# Editing a nanobody against an ABC-type polar-amino-acid transporter

Target, from a bacterial ABC-type polar-amino-acid transporter: MIEISGVHKSFGPIEVLKGIDLTVEAGTVTVILGPSGSGKSTLLRCINRLEKVNSGTVRVDGELIGYEQRGNRLHELSERRILQQRVGIGFVFQNFNLFPHLTALQNVAEARHSALRKTKSQAYEKAHELLALVDLWDRAGAYPRQLSGGQQQRVAIARALALEPKLILFDEPTSALDPELVGEVLDVLRDLARAGTTMIVVTHEIGFAREVADTVVFMDSGRIVEQGTPAQVLDHPRHERTRAFLSKVLV

Starting nanobody: DVQLVESGGGLVQPGGSLRLSCAASGFTISDAAMGWFRQAPGKEREFIGAIKRRSDETFYAVSEWGRFTISRDNSKNTLYLQMNSLRPEDTAVYYCAANVIRRSGPPGYKLYWGQGTLVTVSS

Modelled complex:
């Protein structure tokens, strides 16, 4: 379970998040929609502590991210402990960031071998499992330069899963792909949803949200404007800001 | 419960053929990516080949090209490995594996393994 309570985030004088309250249940899929500049990506980065919140808290499975409570005060964790917390939170970026000198299999196995101190045999066994999941078992021996953007993104997803995270954050996972490659990445996300994976997905893919989301969240100007089921938010939006946004993307 | 049961192993002479079966229960094999591995004595488990989740497309480790064929029979919920032109180096325990997607505690995409079946290639 993810609990985001009263989160504010500013970059100098510009407040990007203006008090976010959001709860995500384990095993559910939350899709975040909204215009550019609404704070969607900043929120994801606050969850995995790539960005430090200015106020409020983020809890993942009851663990306070970036802090420890000592009585009535919060103490900032060391960088080492924050990195440990990040191992449990998968993050898939718009860019793939694969190691170009490693094969797909090696890219997936390396994280588990180095970060979780598994044997090479254990890491490769897990990597086979994950390449099968993302439908790239046949490309296990390929280097990133031999893979399409969609294939590279699917390897990146498998690599994020190699650490057996509690949840996975997707920040516009298809926006950099040619349109013909989007479907193969969305298919992986559908498979992960069917597998009961806890996911938060920032995307513009309304059809995906309608199909797999348990909760749709509409953000605008650093605030959650409304949230609910796909039917409630996409088919029967209650707020004019939501209706205005949807009329532009559904035309 | 997901179960994979391999059968069809045994003793065979060099140059011979053998067909291994992997009977699956607890899931529909057409919804899973499935593959074959082997482990020779004193060696690490080695990937042989697999069949893709959403199609009947098969693929193989380069060293096994042309001698081994993977197929499945959805009506029997069974995966097969046809091995031809067998060599003493093919002596190993052969394992079936399935990547099954199901909503059952994290992670719901675990790779399941059978118990293995022994193949011995000897004159």
């Amino acid at each position: 379970m993810i609990e985001i309570s009263g989160v504010h985030k500013s970059f100098g004088p510009i407040e990007v998040l203006k008090g976010i309250d959001l709860t995500v249940e384990a095993g559910t899929v939350t899709v975040i929609l909204g215009p550019s500049g609404s704070g969607k990506s900043t929120l994801l980065r606050c969850i995995n502590r790539l960005e430090k919140v200015n106020s409020g808290t983020v809890r993942v499975d009851g663990e306070l991210i970036g802090y420890e409570q000592r009585g009535n005060r919060l103490h900032e964790l060391s960088e080492r402990r924050i990195l440990q917390q990040r191992v449990g939170i998968g993050f898939v970026f718009q860019n793939f960031n694969l190691f170009p000198h490693l094969t797909a299999l090696q890219n997936v196995a390396e994280a588990r071998h180095s970060a979780l101190r598994k044997t090479k045999s254990q890491a490769y066994e897990k990597a086979h499992e994950l390449l099968a999941l993302v439908d790239l078992w046949d490309r296990a021996g390929a280097y990133p330069r031999q893979l399409s953007g969609g294939q590279q993104q699917r390897v990146a997803i498998a690599r994020a899963l190699a650490l057996e995270p509690k949840l996975i954050l997707f920040d516009e996972p298809t926006s950099a792909l040619d349109p013909e490659l989007v479907g193969e990445v969305l298919d992986v996300l559908r498979d992960l949803a069917r597998a009961g994976t806890t996911m938060i997905v920032v995307t513009h893919e309304i059809g995906f949200a309608r199909e797999v989301a348990d909760t749709v969240v509409f953000m605008d100007s650093g605030r959650i404007v409304e949230q609910g089921t796909p039917a409630q938010v996409l088919d029967h939006p209650r707020h004019e800001r939501t209706r205005a946004f949807l009329s532009k993307v559904l035309v | 419960d997901v179960q994979l049961v391999e059968s069809g192993g045994g003793l065979v002479q060099p140059g011979g053929s053998l067909r291994l079966s992997c009977a699956a229960s607890g899931f529909t094999i057409s919804d899973a990516a499935m593959g074959w591995f082997r482990q020779a004595p004193g060696k690490e488990r080695e990937f042989i080949g697999a069949i893709k989740r959403r199609s009947d497309e098969t693929f193989y480790a380069v060293s096994e090209w042309g001698r081994f064929t993977i197929s499945r029979d959805n009506s029997k919920n069974t995966l097969y490995l046809q091995m031809n032109s067998l060599r003493p180096e093919d002596t190993a325990v052969y394992y079936c594996a399935a990547n099954v997607i199901r909503r059952s505690g994290p992670p719901g995409y675990k790779l399941y393994w059978g118990q293995g079946t022994l193949v011995t290639v000897s004159s």

The site is mostly helical. The binder's CDR3 loop covers target L130, L133, L192 and A195, its framework rests against target W137, and CDR2 faces the acidic target residues D138 and D191.

All structures and outcomes here are predicted, not measured. Edits are always to the binder, and each mutant is compared with the baseline, the best design so far.

## 1. S104G

Q: S104, in CDR3, has no stable target contact. True or false: S104G boosts predicted affinity.

A: False; it stays about level, and the baseline stands. Glycine finds no stable contact either, suggesting that the serine hydroxyl is dispensable.

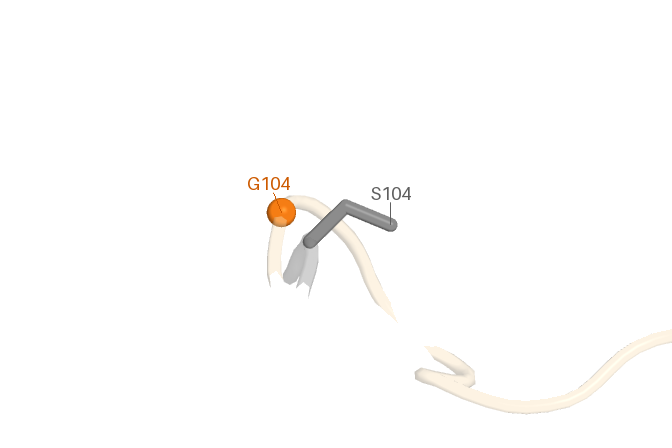
S104G, with the old side chain gray and the new orange; target residues, blue in close-ups, are too distant to appear here. Each close-up shows one of several predicted models, with close polar atoms joined by dashes; the description keeps to bonds found in a majority of the models.

## 2. I101W+R102V+L111Y

Q: In CDR3, I101 lies against target L133, D191, R194 and A195, while R102 grazes the last two. L111 meets target E129 through packing and a backbone hydrogen bond. Does I101W+R102V+L111Y tighten or loosen the modelled complex?

A: It loosens it greatly, leaving no reliable pose, and is dropped. The larger rings may crowd the interface, but no single edit can be blamed.

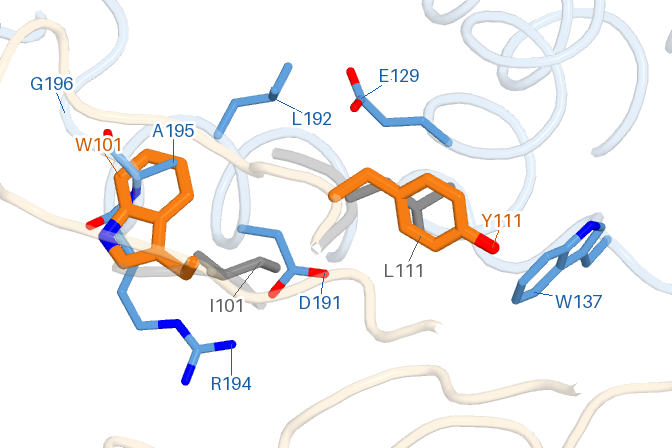
I101W and L111Y, overlaid on the earlier pose, near target E129, W137, D191 and A195.

## 3. N99L+S104G+Y109W

Q: In CDR3, N99 touches target A132 and L133, hydrogen-bonding to the latter's backbone. S104 lacks a steady partner, and Y109 meets target L130, L133 and L192. Is N99L+S104G+Y109W a predicted improvement?

A: Yes, and it becomes the baseline. L99 keeps the packing without the hydrogen bond, G104 brushes target A195, and W109 additionally reaches target E129, L161 and A195. More nonpolar surface probably suits this leucine-rich patch, though the edits are not separated here.

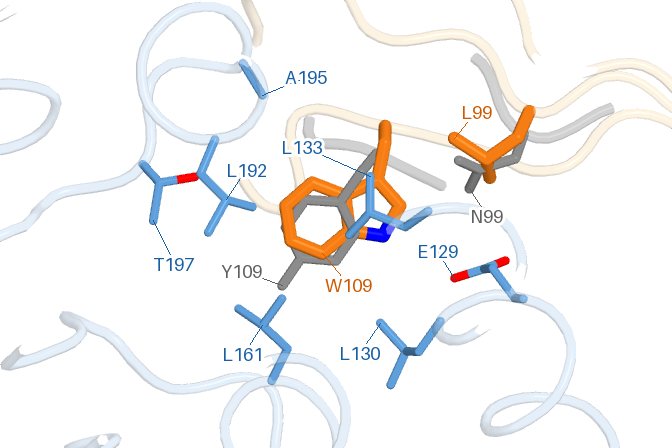
N99L and Y109W among target L130, L133, L161 and L192.

## 4. L99N+P106G+W109Y

Q: In CDR3, L99 rests on target A132 and L133, P106 has no lasting contact, and W109 spans the target's leucine patch. What does L99N+P106G+W109Y do to the predicted interaction?

A: It loosens it, so the baseline stays. N99 retains only target L133, and Y109 touches target K126, L130 and L133. Reduced nonpolar packing or a floppier loop could be responsible.

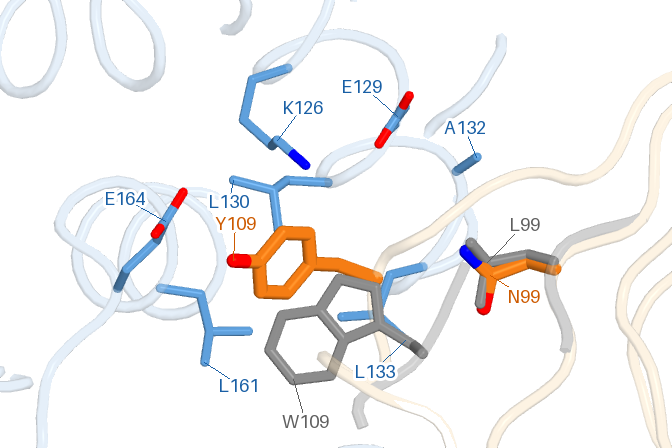
L99N and W109Y near target K126, L130 and L133, with the old binder overlaid on the new pose.

## 5. E57R

Q: E57, in CDR2, has no steady contact in the baseline. True or false: E57R raises predicted affinity.

A: True, and the edit is kept. R57 only grazes target D138, while binder L111 regains a backbone hydrogen bond to target E129 that was lost in mutant 3. Swapping negative charge for positive beside an acidic surface is the likely benefit.

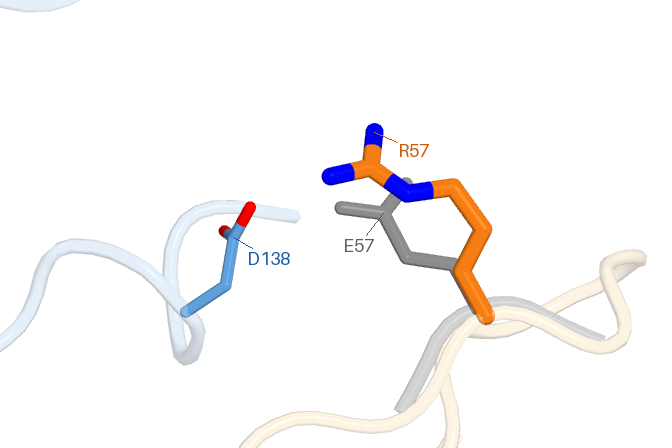
E57R beside target D138, with the old binder overlaid on the new pose.

## 6. L99N+R102V+W109Y

Q: L99 contacts target A132 and L133, and R102 skims target A195. W109 covers the leucine patch and hydrogen-bonds to target E129. Does L99N+R102V+W109Y tighten or loosen the modelled complex?

A: It loosens it sharply and is discarded. N99 hydrogen-bonds to the backbone of target E129, V102 still skims target A195, and Y109 loses target E129, L192 and A195. Binder K52 also loses its salt bridge to target D138. As in mutant 4, a polar residue at 99 may be costly, but it is not tested alone.

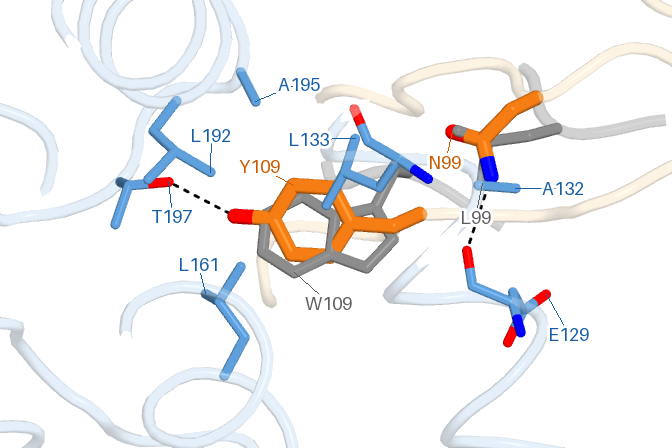
L99N and W109Y near target E129, A132, L133 and L161.

## 7. L99I+G105S+K110R

Q: In CDR3, L99 sits on target A132 and L133, G105 has no stable partner, and K110 brushes target E129. Is L99I+G105S+K110R predicted to improve on the baseline?

A: Yes, and all three edits carry forward. I99 adds target W137, S105 hydrogen-bonds to the backbone of target G27, and R110 remains a glancing contact. Binder G104 gains a backbone-to-backbone hydrogen bond with target A195. Better packing and a more firmly anchored loop may both contribute.

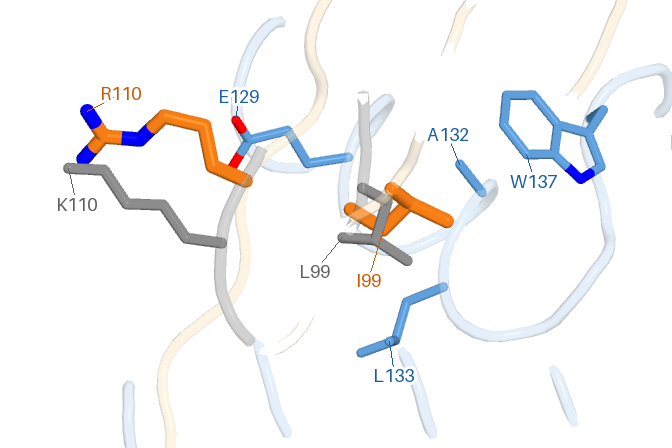
L99I and K110R with target E129, A132, L133 and W137.

## 8. K52N+G104T+W109R

Q: K52, in CDR2, leans on target D135. G104 hydrogen-bonds to target A195, and W109 covers the leucine patch. What does K52N+G104T+W109R do to the computed interaction?

A: It loosens it severely, with no trustworthy pose, and is dropped. Plausible causes include placing a charge among leucines, restricting the backbone at 104 and removing a positive charge near target aspartates.

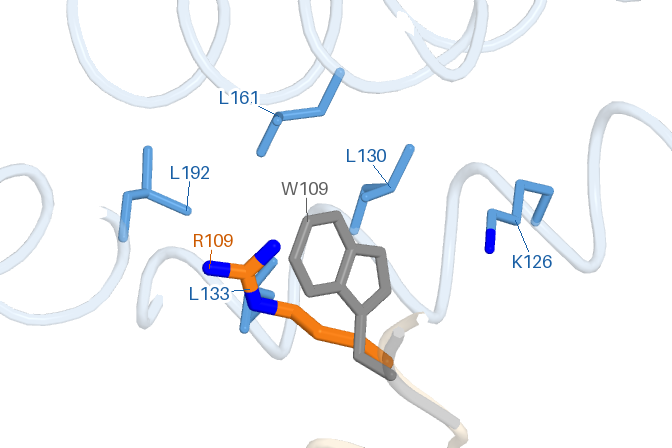
W109R, overlaid on the earlier pose, among target L130, L133, L161 and L192.

## 9. M34W

Q: M34, in CDR1, only grazes target W137. True or false: M34W boosts predicted affinity.

A: False; it goes down, and methionine stays. W34 makes the same faint contact, so the contacts do not explain the result. This position usually points into the nanobody's core, where extra bulk might disturb the loops.

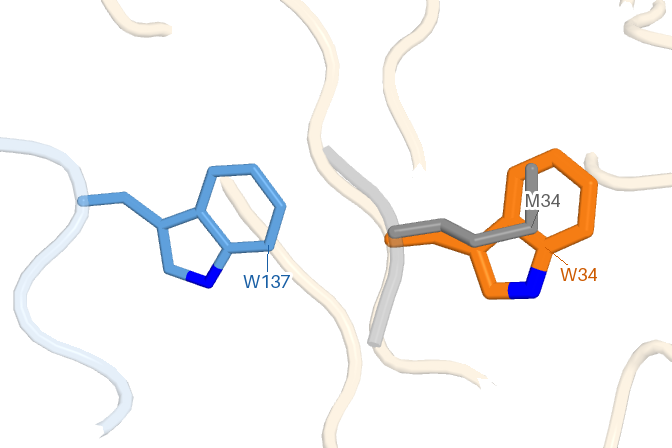
M34W near target W137.

## 10. F59V+P107G+L111P

Q: F59, in CDR2, lies against target D135 and W137, and P107, in CDR3, against target A195, G196 and T197. L111 touches target W137 and E129, with a backbone hydrogen bond to the latter. Does F59V+P107G+L111P tighten or loosen the modelled complex?

A: It loosens it greatly and is set aside. V59 meets only target D138, G107 scarcely reaches target T197, and P111 keeps only its packing against target E129. Proline has no backbone NH to donate. The lost hydrogen bond and thinner packing, especially around target W137, probably add up.

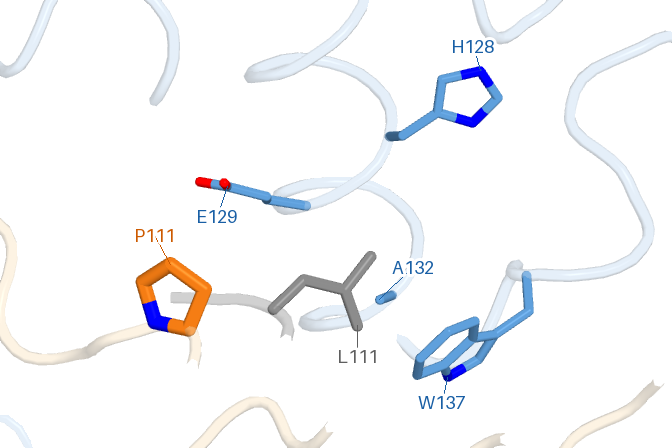
L111P beside target H128, E129, A132 and W137.

## 11. L111W

Q: L111 nestles against target E129 and W137, its backbone hydrogen-bonded to the former. Is L111W a predicted improvement?

A: No, it is a large step backward, and leucine stays. W111 adds target A132 but loses the hydrogen bond, while binder W109 loses target L130. The bulky ring may displace this stretch of CDR3, which would also fit the tyrosine in mutant 2.

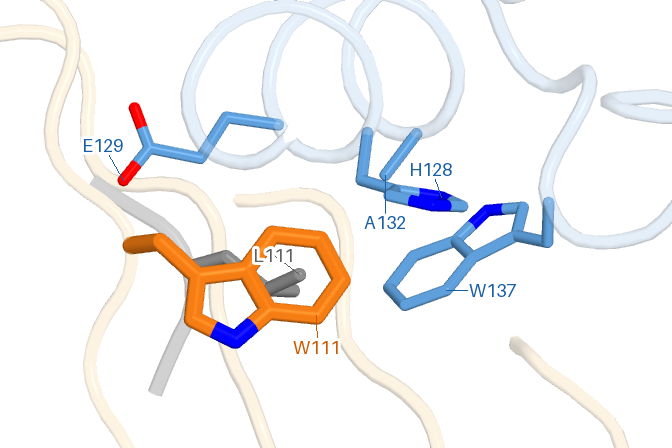
L111W beside target H128, E129, A132 and W137.

## 12. K52R

Q: K52 rests against target D135. What does K52R do to the predicted interaction?

A: Nothing notable; the interaction holds, and the baseline keeps lysine. R52 has no persistent contact, so positive charge or flexibility may matter more here than direct packing.

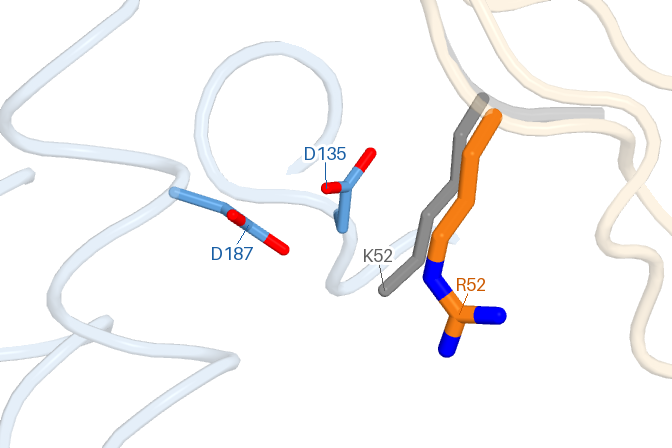
K52R near target D135 and D187.

## 13. W109Y

Q: W109 contacts target L130, L133, L161 and L192. True or false: W109Y alone raises predicted affinity.

A: False; it stays about level, and tryptophan remains. Y109 gives up target L130 but gains a backbone hydrogen bond to target K126, and binder R110 forms a salt bridge with target E129. Either ring seems adequate in this baseline, hinting that position 99 matters more in mutants 3, 4 and 6.

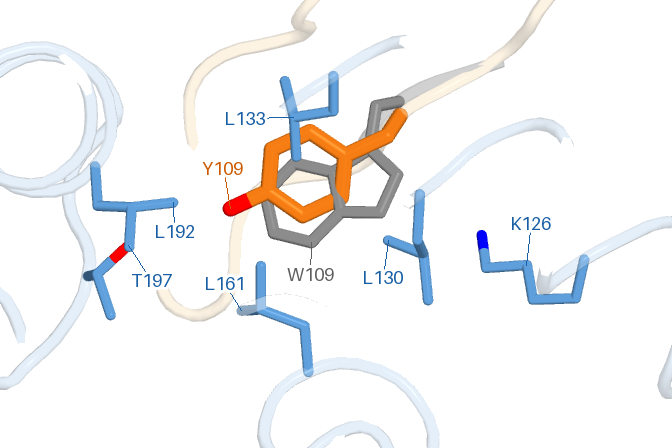
W109Y among target K126, L130, L133, L161 and L192.

## 14. K52Y

Q: K52 lies alongside target D135. Does K52Y tighten or loosen the modelled complex?

A: It loosens it drastically, leaving no dependable pose, and is discarded. Since arginine is tolerated, a rigid, uncharged ring probably suits these acidic surroundings poorly.

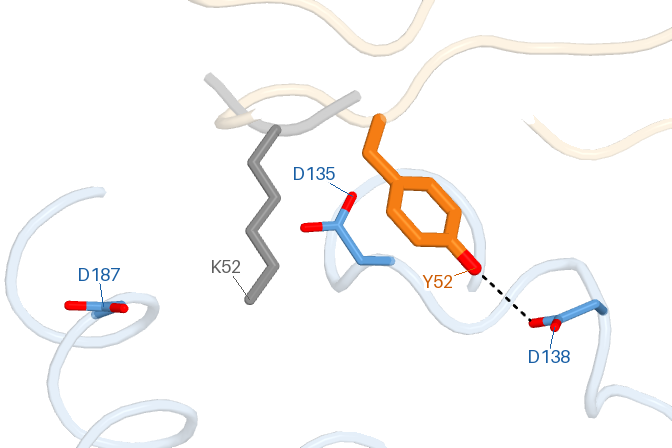
K52Y, overlaid on the earlier pose, near target D135, D138 and D187.

## What the target favors

The best design is mutant 7, predicted to bind far better than the start. In all, it carries E57R+N99I+S104G+G105S+Y109W+K110R.

Final sequence: DVQLVESGGGLVQPGGSLRLSCAASGFTISDAAMGWFRQAPGKEREFIGAIKRRSDRTFYAVSEWGRFTISRDNSKNTLYLQMNSLRPEDTAVYYCAAIVIRRGSPPGWRLYWGQGTLVTVSS

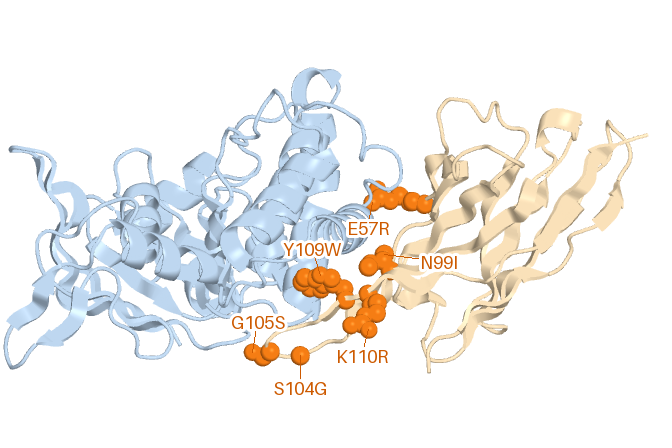
The final complex, with the target pale blue, the binder pale orange and side chains that differ from the start as orange spheres.

The predictions favor a nonpolar CDR3 face, with isoleucine or leucine at 99 over target A132 and L133, and tryptophan or tyrosine at 109 on the leucine patch. Binder I101 and P107 extend this face to target A195, while binder F37, F47, F59 and L111 surround target W137. Hydrogen bonds from binder G104, S105 and L111 appear to anchor the loop.

In CDR2, they favor flexible, positive side chains: lysine or arginine at 52, and arginine at 57, which forms a salt bridge with target D187 in the final model.

They disfavor tyrosine at 52 and tryptophan at 34 or 111. Asparagine at 99, arginine at 109, and proline or tyrosine at 111 also look worth avoiding, though that evidence comes only from combined edits.